# Shaping a minibinder for the Lysobacter Rho-binding antiterminator

A surface that mixes acidic, basic and nonpolar groups poses a chemical problem: a binder must shield the nonpolar atoms from water without stranding the neighboring charges. The site considered here, on the Rho-binding antiterminator from Lysobacter, spread such groups across helix, strand and loop. All structures and effects described below are unverified predictions from a structural model, not measurements.

Target sequence: MRCAPLAGSSPGQPRGELTMTRTYVPIDCEFHDVLEAAATLRRIVAIDHLDDGGNRRVVDARIADLFARDGAEYMRLDDGSLIRLDRIVSIDDAQRSAFERAPA

Starting minibinder, 74 residues: NPHENPFAFLREQGVSARDFRRRLREFLDEVEEPSLDKIREFLIEFLRERGVSPGNIERFADNFLDKYGDERLQ

Backbone model:
């Protein structure tokens, strides 16, 4: 099950956060709920992800916001940085791949 | 099952996750020491305002805190 983009997208951002990498694919709703809970409760989580250069990174941060922009979904960390949700490998022990279904 | 997945229950009540998060953040910014008890207090009032029955509010609050409650609160 794929989640719809979050309500409350930020206005005024550049259109089509140009797909300089692959086109955004919505993440599973249950994995999104894991992110939502962490953000809601202001937990510090270990975020294993691919950065804009394709390099694997792990950061410990609070998720300050979750939002949609131009058809993609992002988390904003408490240091202001952004991570596109489909670039997340894991949040603490929650592996994104464990929530993903094989394509139909 | 709304009681097994708290965010699914919120969606069923027409509550956006972003609005829920914003309201909880505003509440916690007003309290001197955030705690699970304060979060429970917020959950109860937030859902009461939206017409949710007392029994469903209590089950939601219990399930939410059991599933997501953590002493690492800010």
């Amino acid at each position: 099950m794929r989640c719809a983009p979050l309500a409350g997208s930020s206005p005024g951002q550049p259109r089509g956060e140009l797909t300089m990498t692959r086109t955004y694919v919505p993440i599973d709703c249950e994995f999104h709920d894991v992110l939502e809970a962490a953000a809601t409760l202001r937990r510090i989580v270990a975020i294993d992800h691919l950065d804009d250069g394709g390099n694997r990174r792990v950061v410990d941060a609070r998720i300050a916001d979750l939002f949609a922009r131009d058809g993609a979904e992002y988390m904003r960390l408490d240091d202001g940085s952004l991570i596109r949700l489909d670039r997340i490998v894991s949040i603490d022990d929650a592996q994104r791949s464990a929530f993903e279904r094989a394509p139909a | 099952n709304p009681h097994e997945n708290p965010f699914a229950f919120l969606r069923e009540q027409g509550v956006s996750a972003r609005d829920f998060r914003r309201r909880l953040r505003e509440f916690l910014d007003e309290v001197e020491e955030p705690s699970l008890d304060k979060i429970r207090e917020f959950l109860i009032e937030f859902l009461r305002e939206r017409g949710v029955s007392p029994g469903n509010i209590e089950r939601f609050a219990d399930n939410f805190l059991d599933k997501y409650g953590d002493e690492r609160l800010q």

Each trial made one replacement in the parent sequence, meaning the best design up to that point, and was judged against it.

## Helices 1 and 2 along the target helix

In trial 1, with R25E, the predicted hold of the binder on the target loosened. R25, on binder helix 2, had rested against target R42 despite their shared positive charge, so glutamate might have seemed the natural partner. The variant could not be placed reliably on the target, however, leaving no contacts to explain the decline. R25 was retained.

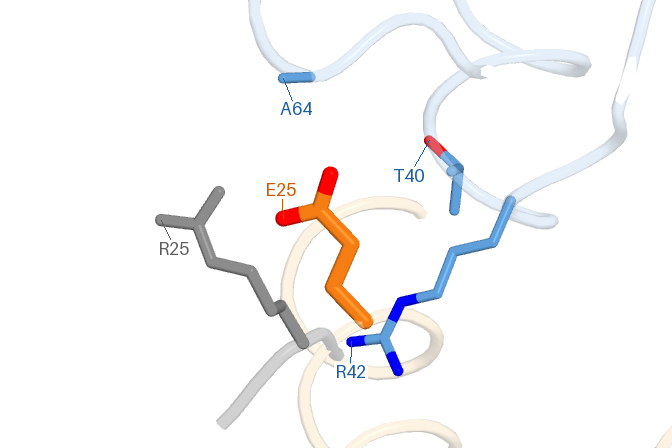
R25E near target T40, R42 and A64, with the old side chain in gray, the new one in orange and target residues in blue. Here and below, any dashes link polar atoms that lie close in one sampled model; the discussion ignores those that don't recur across predictions.

With R11H, in trial 2, the binder was expected to bind less tightly. R11, on binder helix 1, had formed a salt bridge with target D33, whereas the variant had no dependable binding arrangement. Histidine is shorter than arginine and mostly uncharged at neutral pH, and either difference may have mattered. The parent sequence stood.

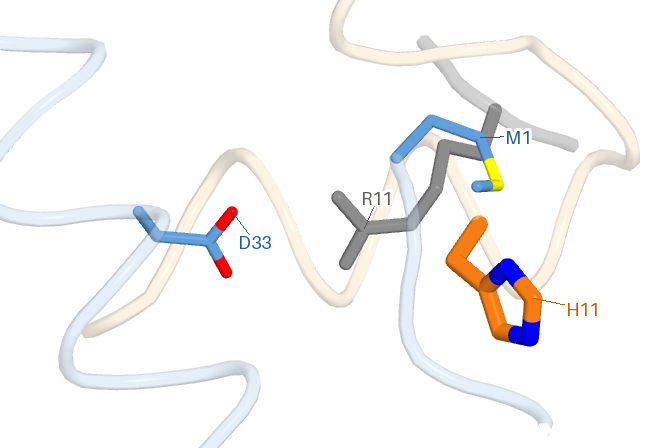
R11H with target M1 and D33.

Trial 3 introduced L24N into binder helix 2, and the computed outcome was essentially no change in binding. Leucine had lain against target T40. Asparagine kept that contact and added a hydrogen bond to the T40 backbone, while binder I39 came to touch target L41. The cost of stripping water from an amide may have offset these gains, and the replacement was not kept.

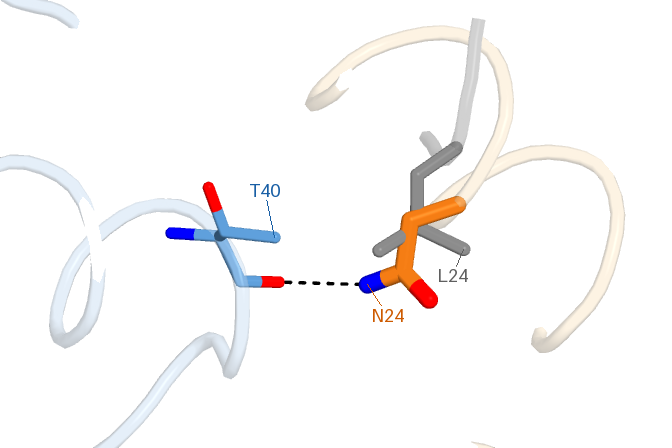
L24N beside target T40.

R11K, in trial 4, likely left complex formation about as favorable as before. Lysine made no steady contact in place of the salt bridge to target D33. The binder also shifted, so that its N5 lost a hydrogen bond to target D33 and its F64 parted from target L41. Set beside R11H, this suggested that a positive charge or a long, flexible side chain mattered more than the particular bridge. R11 stayed.

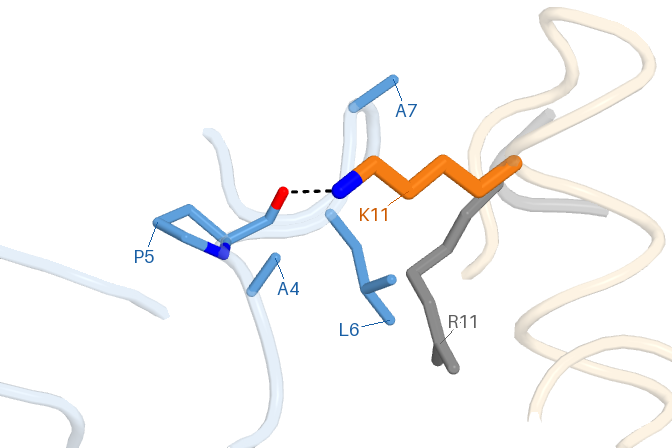
R11K near target A4, P5, L6 and A7, with the old binder superimposed on the new pose.

## The C-terminus and the middle of helix 2

Relative to the parent sequence, Q74K in trial 5 greatly raised predicted affinity. The binder's terminal glutamine had only grazed target R42 and R62, and lysine found no lasting partner, so the contacts did not explain the gain. Q74K was carried forward.

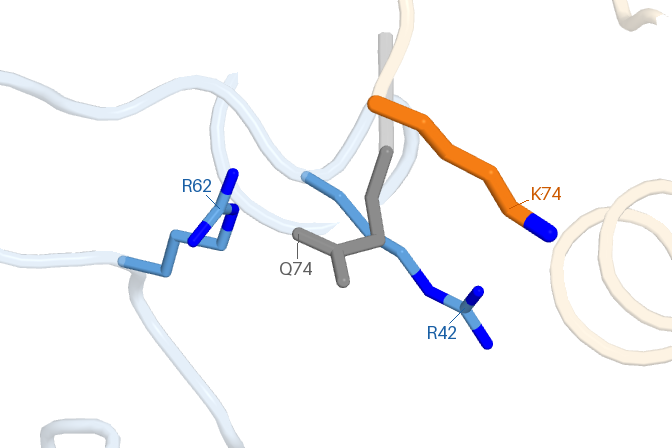
Q74K with target R42 and R62.

Trial 6 repeated R25E on the new parent sequence, and here it sharply lowered modelled binding. Binder R25, still against target R42, had also been hydrogen bonded to the backbone of target A39, I63 and A64. The glutamate variant again lacked a reliable placement. A carboxylate may be poorly suited to a spot near backbone carbonyl oxygens, even with an arginine close by. The replacement was discarded.

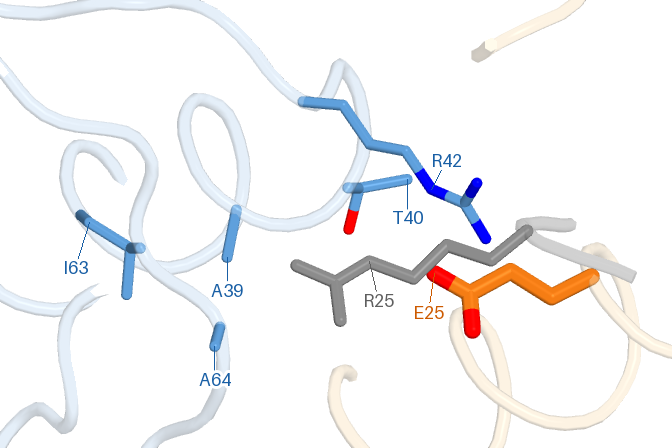
R25E among target A39, T40, R42, I63 and A64.

With L24Y, in trial 7, the binder's predicted hold tightened greatly. Where leucine had touched target T40, tyrosine reached both T40 and L41. Binder F7 also gained contact with target T40, and binder Y68 took over from F64 against target L41. The broad ring may have seated the binder better over this uncharged patch than leucine or asparagine could. L24Y joined Q74K in the parent sequence.

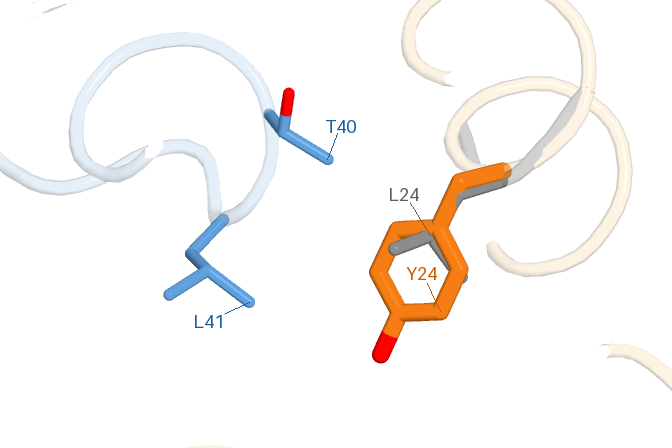
L24Y with target T40 and L41.

## The tail loop and the charges of helix 2

With R72L, in trial 8, the binder was expected to bind about as tightly. Arginine in the binder's tail loop had merely brushed target L41, whereas leucine settled against it. The binder shifted, bringing its P6 onto target A37 and L41 and its R11 into a hydrogen bond with the backbone of target C29. Meanwhile binder F7, R18 and R21 lost their respective contacts with target D33, D65 and T40. Gains and losses apparently balanced, and R72 remained.

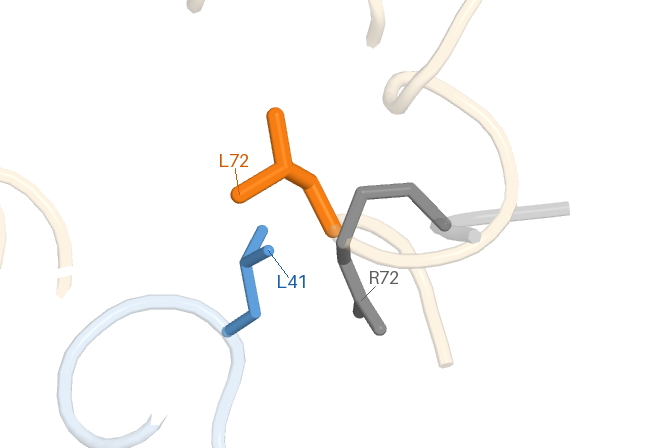
R72L beside target L41.

Trial 9 made the replacement R25L, and the computed outcome was no appreciable change. Leucine still leaned on target R42, without the charge repulsion, but its side chain could not form arginine's hydrogen bonds. Binder D29 lost its salt bridge to target R42, while binder R18 gained a hydrogen bond to the backbone of target L66 and binder R72 met target L41. Position 25 thus seemed not to require a positive charge, although leucine was not adopted.

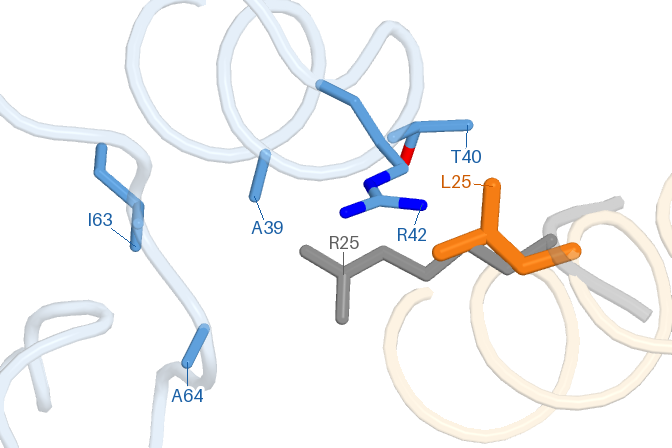
R25L among target A39, T40, R42, I63 and A64.

R21N, in trial 10, was predicted to disfavor complex formation strongly. From binder helix 2, R21 had formed salt bridges with target E36 and D65, lain across A39 and T40, and hydrogen bonded to the L66 backbone. No trustworthy complex emerged for the variant. Short, neutral asparagine presumably could not link the target's helix and strand as arginine had, and R21 was kept.

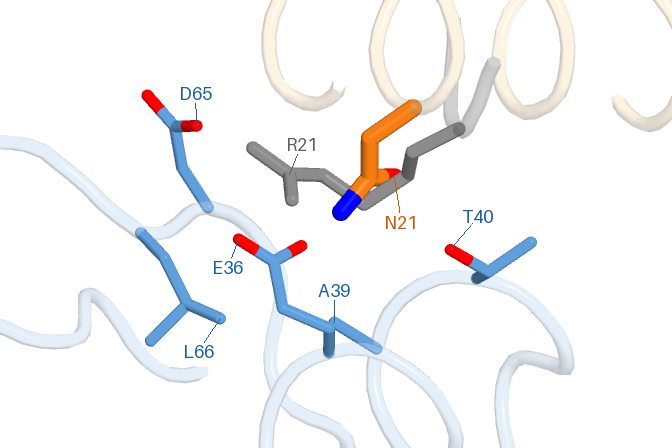
R21N with target E36, A39, T40, D65 and L66.

Compared with the parent sequence, E71D in trial 11 kept predicted affinity near baseline. Glutamate in the binder's tail had packed against target L41 and R43 and formed a salt bridge with the latter. The shorter aspartate preserved only the bridge, while binder R18 gained a hydrogen bond to the backbone of target L66. Either acid appeared adequate, and E71 stayed.

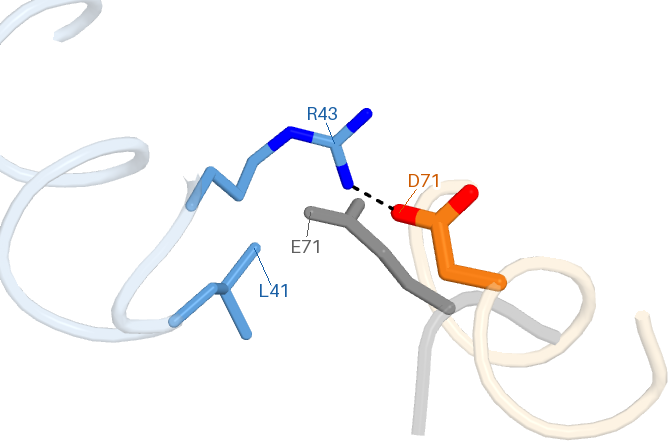
E71D with target L41 and R43.

## The aromatic face and the strand edge

In trial 12, F7Y kept modelled binding steady. F7, on binder helix 1, had covered target D33, E36, A37 and T40. Tyrosine packed similarly but met T40 through a hydrogen bond. Further hydrogen bonds joined binder N5 to target D33 and binder R18 to the backbone of target L66. Such bonds replace others made to water, which may explain why they brought no clear benefit. F7 was retained.

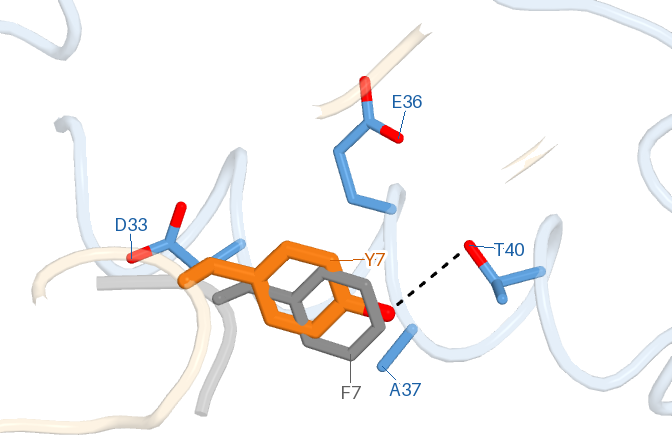
F7Y with target D33, E36, A37 and T40.

With R18N, in trial 13, the predicted hold was essentially unchanged. R18, early in binder helix 2, had formed a salt bridge with D65 on the target strand, which asparagine scarcely reached. That bridge may have been dispensable because binder R21 engaged the same acid in the parent sequence. The replacement was not carried forward.

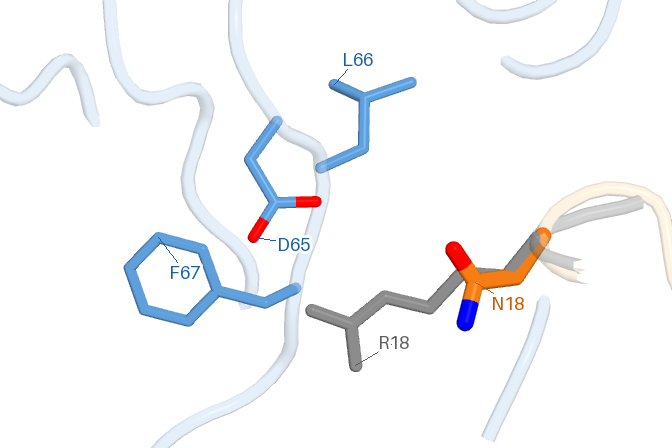
R18N beside target D65, L66 and F67.

## Helices 4 and 2 around target T40 and L41

With Y68W, in trial 14, the binder was expected to bind much as before. On binder helix 4, tyrosine and tryptophan both rested on target A37 and L41. The larger ring found no new partner, consistent with the lack of gain, and Y68 remained.

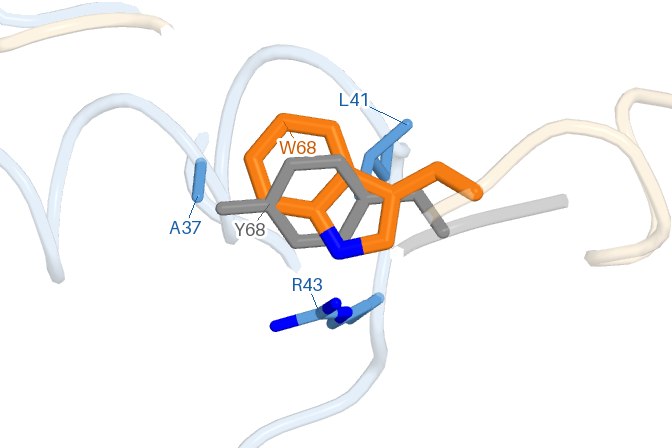
Y68W with target A37, L41 and R43.

Trial 15 placed F64Y on the same binder helix, and the computed outcome was little change in binding. Phenylalanine had only skimmed target L41, and tyrosine made similarly faint contact with T40 and L41. The position was probably too peripheral for a hydroxyl to matter. F64 was kept.

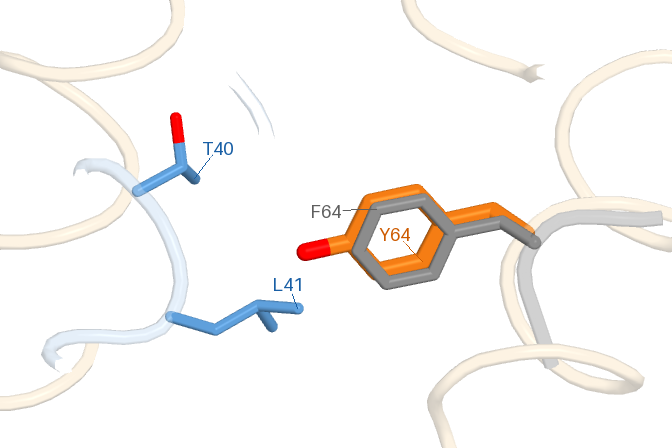
F64Y near target T40 and L41.

R25H, in trial 16, was predicted to favor complex formation. Histidine kept arginine's hydrogen bond to the backbone of target A39 and its packing against R42. It gave up the bonds to target I63 and A64, but pressed against T40 and bonded to its backbone. A mostly neutral ring plausibly relieved the repulsion from target R42 while offering hydrogen bonds that leucine could not, and without glutamate's negative charge. R25H was carried forward.

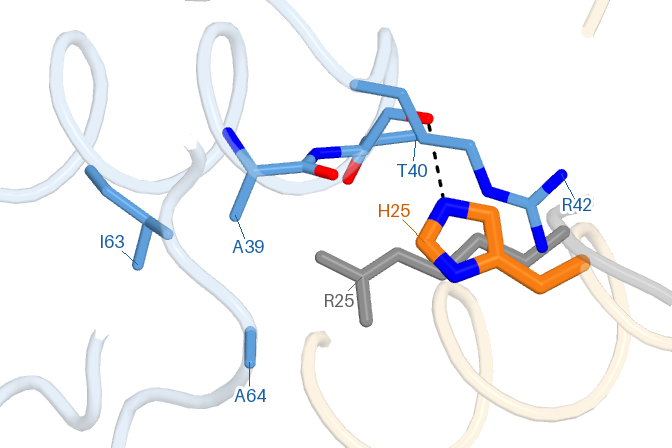
R25H among target A39, T40, R42, I63 and A64.

## The interface as a whole

The best design combined L24Y, R25H and Q74K. It was predicted to bind far better than the starting design, and its interface was modelled with confidence.

Final sequence: NPHENPFAFLREQGVSARDFRRRYHEFLDEVEEPSLDKIREFLIEFLRERGVSPGNIERFADNFLDKYGDERLK

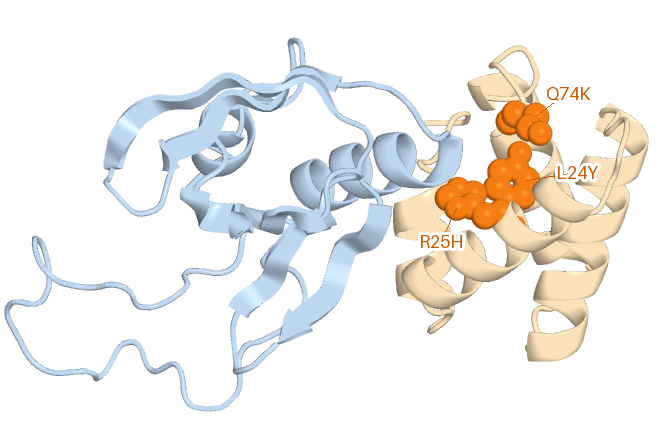
The final complex, with the target in pale blue, the binder in pale orange and the side chains introduced by L24Y, R25H and Q74K as orange spheres.

The predictions favored a binder that covered target T40 and L41 with aromatic rings and paired the surrounding charges. In the final complex, binder F7, F20 and Y24 gathered on target T40, while binder Y68 lay on target L41. Binder R21 spanned target E36 and D65, and binder R11, D29 and E71 paired with target D33, R42 and R43, respectively.

Among the side chains compared, the predictions favored arginine at binder position 21, tyrosine at 24, a hydrogen-bonding histidine at 25, and arginine or lysine at 11. They also favored lysine at 74, for reasons the contacts did not reveal. Positions 7, 18, 64, 68, 71 and 72 tolerated the replacements tried without clear benefit. The choices predicted to weaken binding were histidine at 11, a short neutral amide at 21, and glutamate at 25, however inviting the nearby target R42 made an acid appear.